# Designing a minibinder against a Selenomonas methyl-accepting chemotaxis protein

Target sequence, possibly a single domain of the protein: MTASHTPSQKEHVGEGVKQVNQAGEQFDRIAGVVSELTEKMDAILKSTEGIKADSERMVSSVKAVQKISNAVHSEAENVSAVSEQQAASMQEIAASSQTLAQLAQDLQRIVGGFKL

Starting binder: SDDEEEIEKILEKIKAQAEILIKKLKQALEQSEKNIKSIRRMIKILEEYKEEVDGEEKEAVEENLEILKKLVKKYEKNAELLSEMIDLLKELID

This is the structural model for those sequences.
Amino acid sequence: MTASHTPSQKEHVGEGVKQVNQAGEQFDRIAGVVSELTEKMDAILKSTEGIKADSERMVSSVKAVQKISNAVHSEAENVSAVSEQQAASMQEIAASSQTLAQLAQDLQRIVGGFKL
Amino acid sequence: SDDEEEIEKILEKIKAQAEILIKKLKQALEQSEKNIKSIRRMIKILEEYKEEVDGEEKEAVEENLEILKKLVKKYEKNAELLSEMIDLLKELID
């Protein structure tokens, strides 16, 4: 005769199911955040490429304005330099987001491995 | 159990990675804010100069102002997106 669970054994089983459900909810939250980060990163990268092109056109156009060109040209060069730094930062953010996505996948495998 | 311990370990790594991302995103937000300040300074300079010039020089100033106003909007949008990403990650670790 298979013994029914004692009260202590029933509590452990109920806690295990609850913990799996909570891990599944965390996977969904993390996956949602990663998806939103990806969309926003794509928008920023596209914007940054447009900014780079506009900054280069600005530098060329400012050279035609002789009297103030040094001050505006210096600021345009600063914008270009900071834009390059931001592109590098976005690449680092993309790499870190890939690590976060891998961790979410690891969680999904563990949660998906639970079969009730 | 071993499975529960493994889940907690992964969640700790996810929190650590989210904190790293928040730091990097704050740096990128600062970069956007620096460029917004620089572009607004250029706009101010050119709007004052526009009142002193005519003809082809005034047209060149107006063309530069159009470019700068587009650039500041793009950086303001980037700053908004970066701030939203920071908020999403802060929610994740709380």

All structures and binding effects here were computed, with no experimental measurements.

## The middle of the interface and its flanks

L82Q ranked better than the starting binder and became the parent sequence. Leu82, on the binder's second helix, had packed against target Ile44, whereas Gln82 only grazed Ile44, Gln86 and Met90. Binder Asn78 gained a hydrogen bond to target Thr48, so a polar side chain may have suited this partly polar neighborhood.

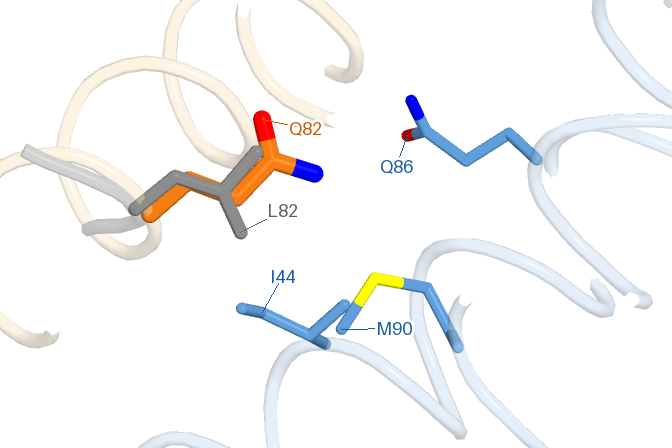
L82Q near target Ile44, Gln86 and Met90, with the old side chain gray, the new one orange and target residues blue. Dashes in these pictures mark polar contacts in a single prediction; the text goes by what most predictions agree on, which may be fewer bonds.

The mutant I39L/N64Q/I67S was a poorer predicted binder. Leu39 added target Met58 to its Val79 contact, but Gln64 lost hold of Val62, and Ser67 gave up isoleucine's packing on Arg57 and Met58. Lost nonpolar cover was a plausible cause, though the changes were not tested separately.

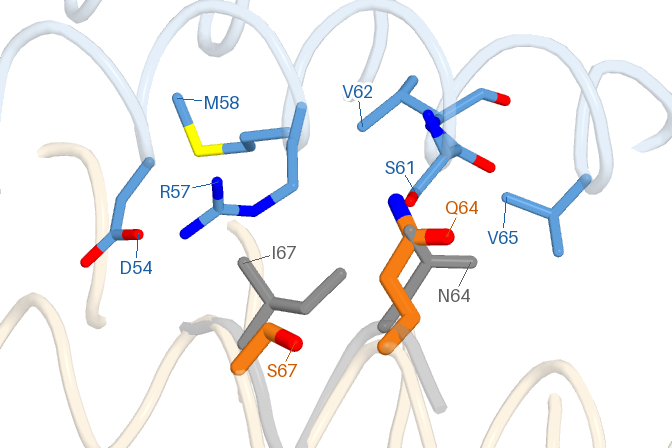
N64Q and I67S near target Arg57, Met58, Ser61 and Val62.

M85S left the ranking about the same and was not kept. Binder Met85 had lain against target Leu37, Lys40 and Met41, which the short serine hardly reached. That packing was apparently dispensable, or was offset by new contacts such as a hydrogen bond from binder Gln31 to target Gln86.

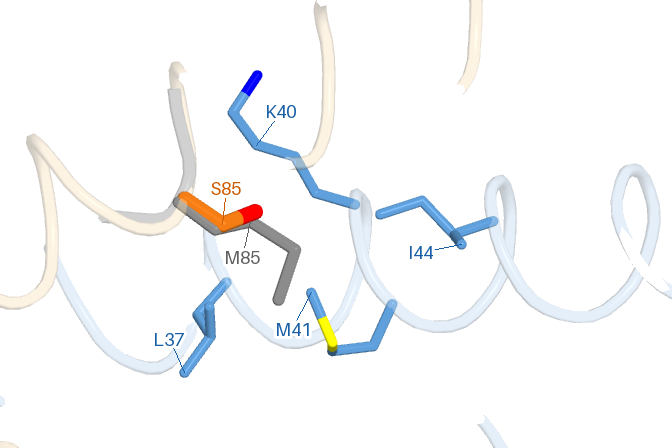
M85S facing target Leu37, Lys40, Met41 and Ile44.

S32N was predicted to bind more weakly. Ser32, on the binder's first helix, had hydrogen-bonded to target Gln86. Asparagine made only marginal contact, and binder Gln31 lost its packing on Gln85 and Gln86. The small hydroxyl probably fitted a spacing that the longer amide could not.

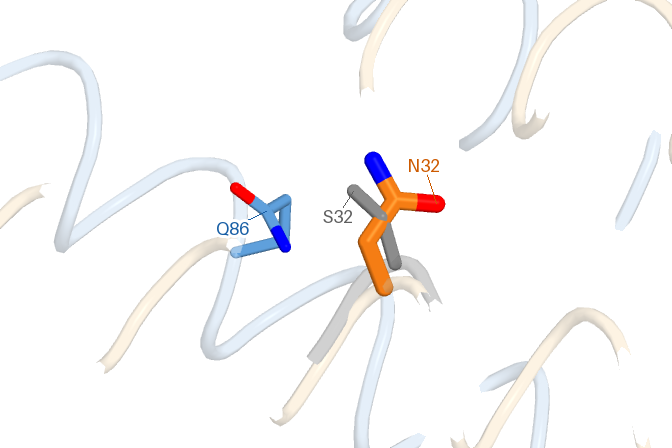
S32N beside target Gln86.

L21W ranked worse. Binder Leu21 had packed on target Ile93, Ser96 and Leu100. Tryptophan kept Ile93, reached Ser97 and hydrogen-bonded to Ser96, but lost Leu100. Binder Gln17 and Lys24 also lost their hydrogen bonds to Ser96, suggesting that the large ring disturbed its neighbors.

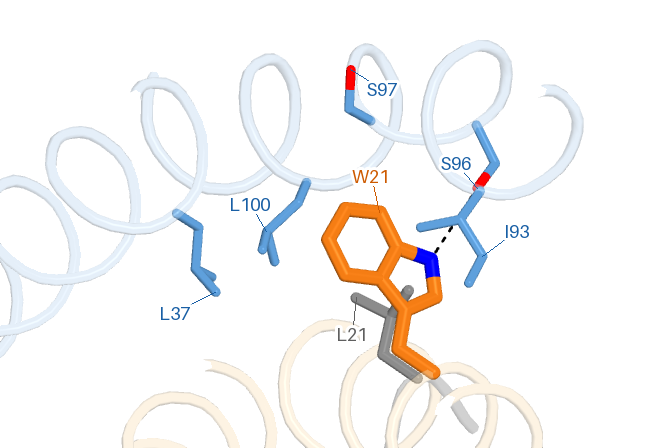
L21W among target Ile93, Ser96, Ser97 and Leu100.

## The ends of the helices and the Gln86 patch

E4Q made no appreciable difference and was set aside. Near the binder's N-terminus, glutamate and glutamine both rested on target Gln19, so the negative charge seemed unimportant there.

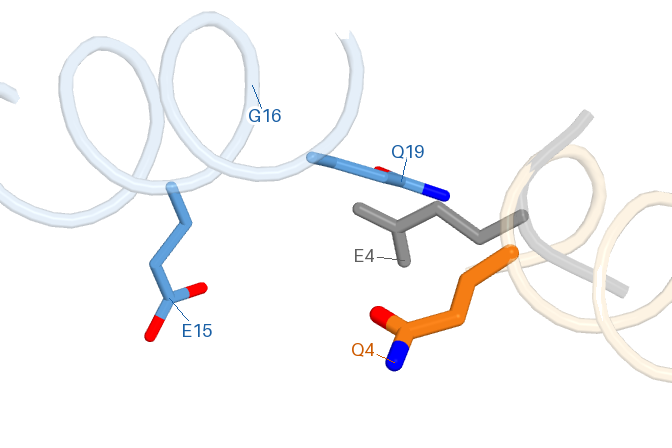
E4Q near target Glu15, Gly16 and Gln19.

At the binder's C-terminal end, L92F was predicted to destabilize the complex. Leu92 had nestled against target Ile30, Val33 and Leu100, while phenylalanine merely brushed Leu100. Although both side chains are hydrophobic, the rigid ring apparently could not settle where the branched leucine had.

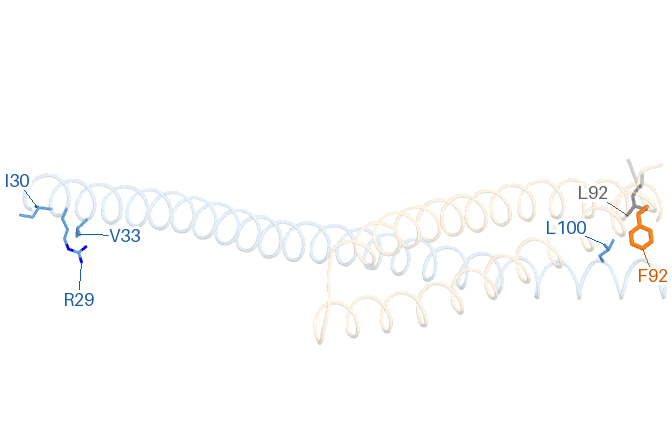
L92F near target Arg29, Ile30, Val33 and Leu100.

Q31N gave a poorer predicted binder. Binder Gln31 had stretched across target Val82, Gln85 and Gln86 and hydrogen-bonded to Ser89. Asparagine, one methylene shorter, retained only Val82, and binder Asn78 lost hydrogen bonds to target Thr48 and Gln86. Reach probably mattered, since the amide group itself was preserved.

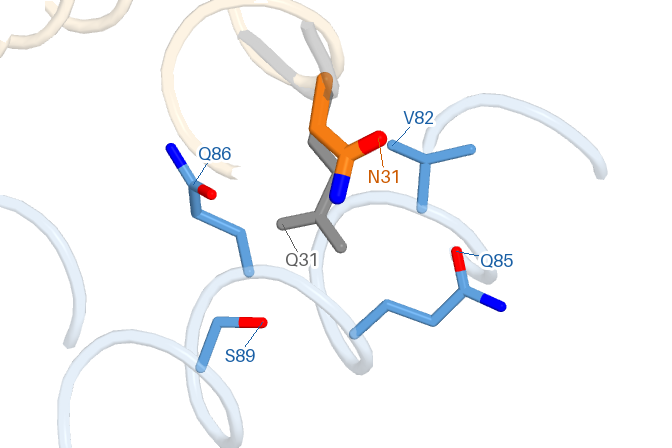
Q31N opposite target Val82, Gln85, Gln86 and Ser89.

With I10Y the ranking barely moved, and the parent sequence stayed. Binder Tyr10 kept isoleucine's contacts with target Asp106 and Ile110 and traded Leu107 for Leu103, seemingly an even exchange of hydrophobic partners.

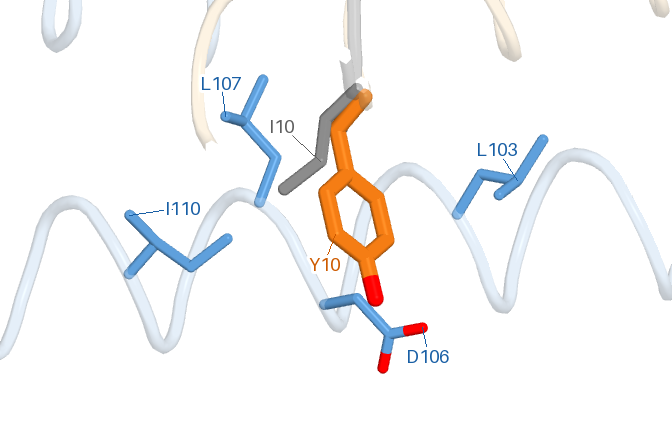
I10Y against target Leu103, Asp106, Leu107 and Ile110.

## Packing along both helices

M42L was predicted to bind more tightly and was carried forward. On the binder's first helix, Leu42 kept methionine's packing on target Val72 and Glu75 but lost Ala76. Binder Ser38 gained packing on Glu75, and binder Gln31 a hydrogen bond to target Gln86. The less flexible leucine may have seated the helix better, though its own contacts did not explain the gain.

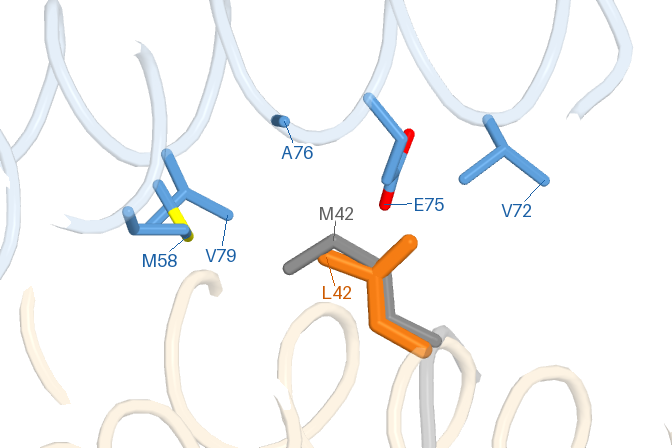
M42L near target Val72, Glu75, Ala76 and Val79.

D3L/A28F/L71F ranked worse than the new parent sequence. Leu3 touched target Phe114 just as aspartate had. Phe28 added packing on Thr48 and Met90, and Phe71 spread from Ile51 to Asp54, Ser55, Met58 and Val79. However, binder Ile7 lost target Phe114 and binder Leu21 lost target Leu100. The added bulk may have shifted the binder, but no single change could be blamed.

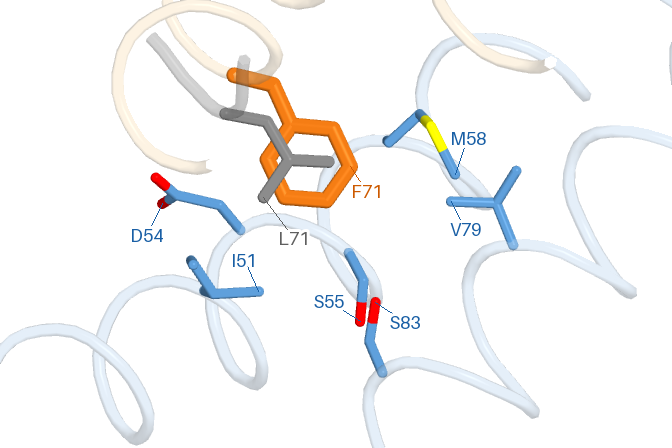
L71F among target Ile51, Asp54, Ser55, Met58 and Val79.

The mutant I7F/K74R/E91K was a better predicted binder and became the parent sequence. Phe7 kept target Ala23, Leu107 and Ile110, and exchanged Phe114 for Gln26 and Val111. Arg74 preserved lysine's Ile51 contact and salt bridge to Asp54 while adding Gly50. Lys91 still packed on Val33 but lacked the backbone hydrogen bond to Arg29. The ring's fit on a largely hydrophobic patch may have helped, although the gain could only be assigned to the set.

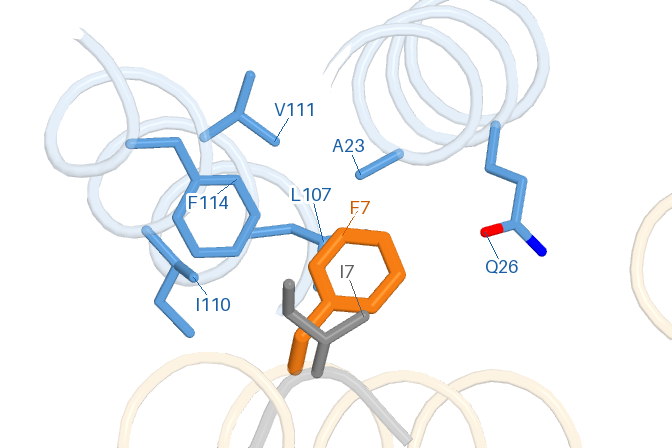
I7F among target Ala23, Gln26, Leu107, Ile110, Val111 and Phe114.

Y49E/N64L/N78L was predicted to stabilize the complex further, and all three changes were kept. Glu49 replaced tyrosine's packing on target loop residues Val65 and Lys67 with a hydrogen bond to Ser69. Leu64 gave up hydrogen bonds to Ser61 and Val62 but packed on both and on Met58. Leu78 likewise lost bonds to Ser47, Thr48 and Gln86, and lay against Ile44, Thr48 and Ile51. Covering nonpolar surface may have been worth more than those bonds, which must compete with water, but the individual contributions were unresolved.

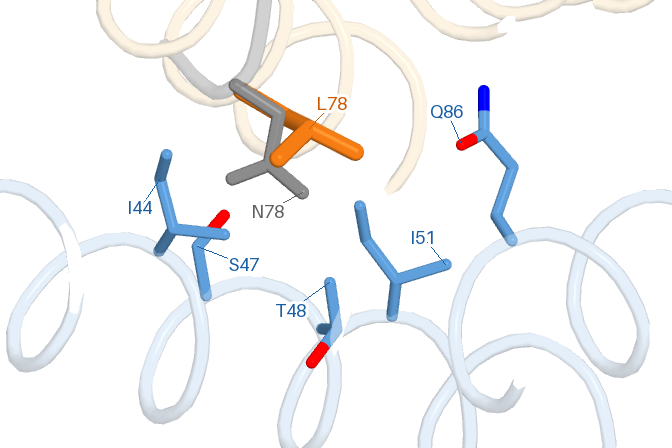
N78L near target Ile44, Ser47, Thr48, Ile51 and Gln86.

## Around the target's acidic residues

L71I/R74T/Y75F ranked far worse. On the binder's second helix, Ile71 shifted from target Ile51 to Met58 while staying against Asp54. Thr74 touched Ser47 and Ile51 but could not form arginine's salt bridge to Asp54. Phe75 kept Ile51 but had no hydroxyl to bond with Ser83. Losing both polar links probably contributed, though the changes came together, and a new salt bridge from binder Lys70 to Asp54 did not make up the deficit.

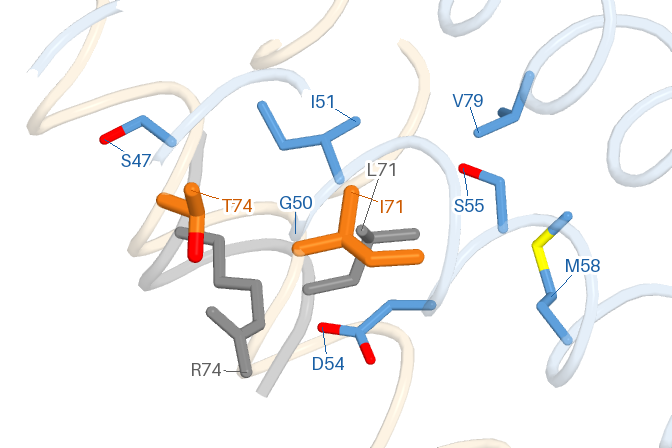
L71I and R74T near target Ser47, Ile51, Asp54 and Met58.

Weaker binding was predicted for L64G/R74Q/L88R. Gly64 lost nearly all of leucine's packing on target Met58, Ser61 and Val62, and glycine also tends to loosen helices. Gln74 reduced the Asp54 salt bridge to a hydrogen bond. Arg88 formed a salt bridge to Glu36 but left Leu37 and Lys40. Any of these losses could have contributed.

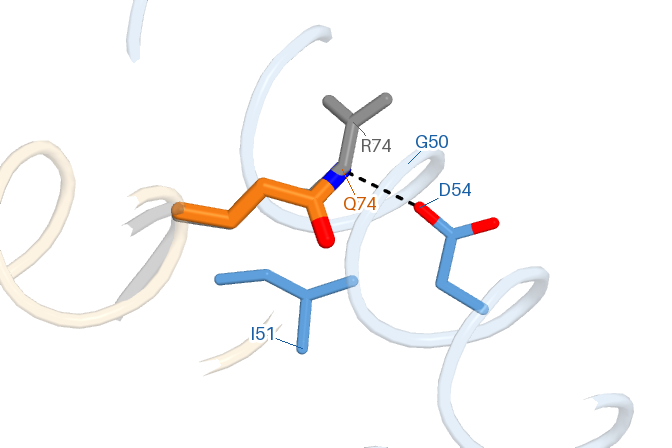
R74Q beside target Gly50, Ile51 and Asp54.

K70R ranked about level with the parent sequence and was not adopted. Binder Arg70 added a salt bridge to target Asp54 but, like lysine, sat close to the positive Arg57. With binder Arg74 already paired to Asp54, another partner may have offered little.

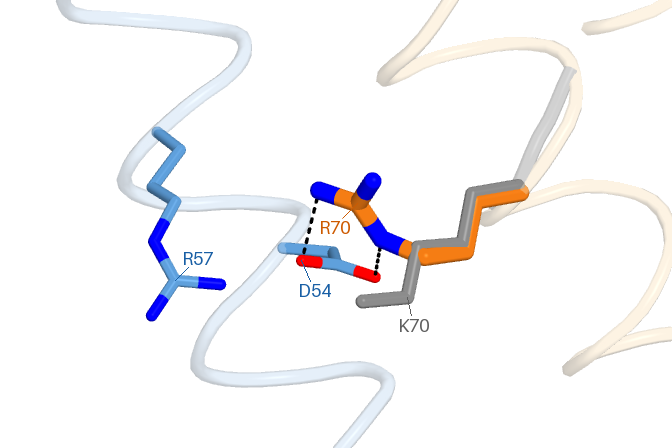
K70R near target Asp54 and Arg57.

K24R also left predicted binding essentially unchanged and was dropped. Binder Arg24 kept lysine's packing on target Ile93 but lost the salt bridge to Glu92, suggesting that this ion pair contributed little.

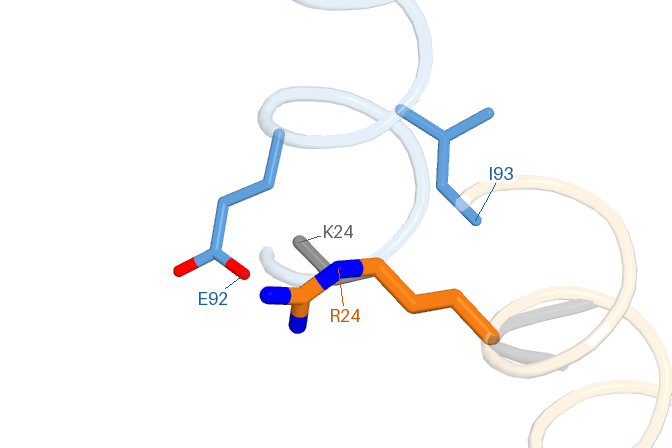
K24R beside target Glu92 and Ile93.

## What the predictions favor

The best design carried I7F/M42L/Y49E/N64L/K74R/N78L/L82Q/E91K. It ranked far better than the starting binder, and its interface was predicted with confidence.

Final sequence: SDDEEEFEKILEKIKAQAEILIKKLKQALEQSEKNIKSIRRLIKILEEEKEEVDGEEKEAVEELLEILKKLVKRYEKLAELQSEMIDLLKKLID

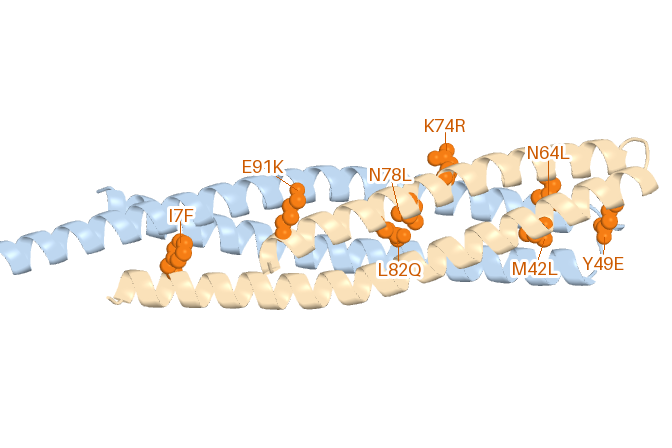
The final complex, with the target pale blue, the binder pale orange and side chains that differ from the start as orange spheres.

The predictions favored two helices laying well-fitted hydrophobic side chains along the target. Single changes supported binder Leu21 against target Ile93 and Leu100, Leu42 against Val72, and Leu92 against Ile30 and Val33. Phe7 by target Leu107, Leu64 by Met58 and Leu78 by Ile44 and Ile51 were supported only as parts of combined mutants.

Near target Gln86, the models preferred polar binder residues of particular lengths: glutamine at 31 and 82, and serine at 32. Less directly, they favored a long positive side chain at binder position 74 for target Asp54, and Tyr75 for target Ser83. Binder positions 4, 10, 24, 70 and 85 tolerated the substitutions tried.

The predictions argued against tryptophan at binder position 21, phenylalanine at 92 and asparagine at 31 or 32. More tentatively, they disfavored stripping away the packing at 64 and 67, or the polar links at 74 and 75. Extra contacts or an added salt bridge did not reliably improve predicted binding.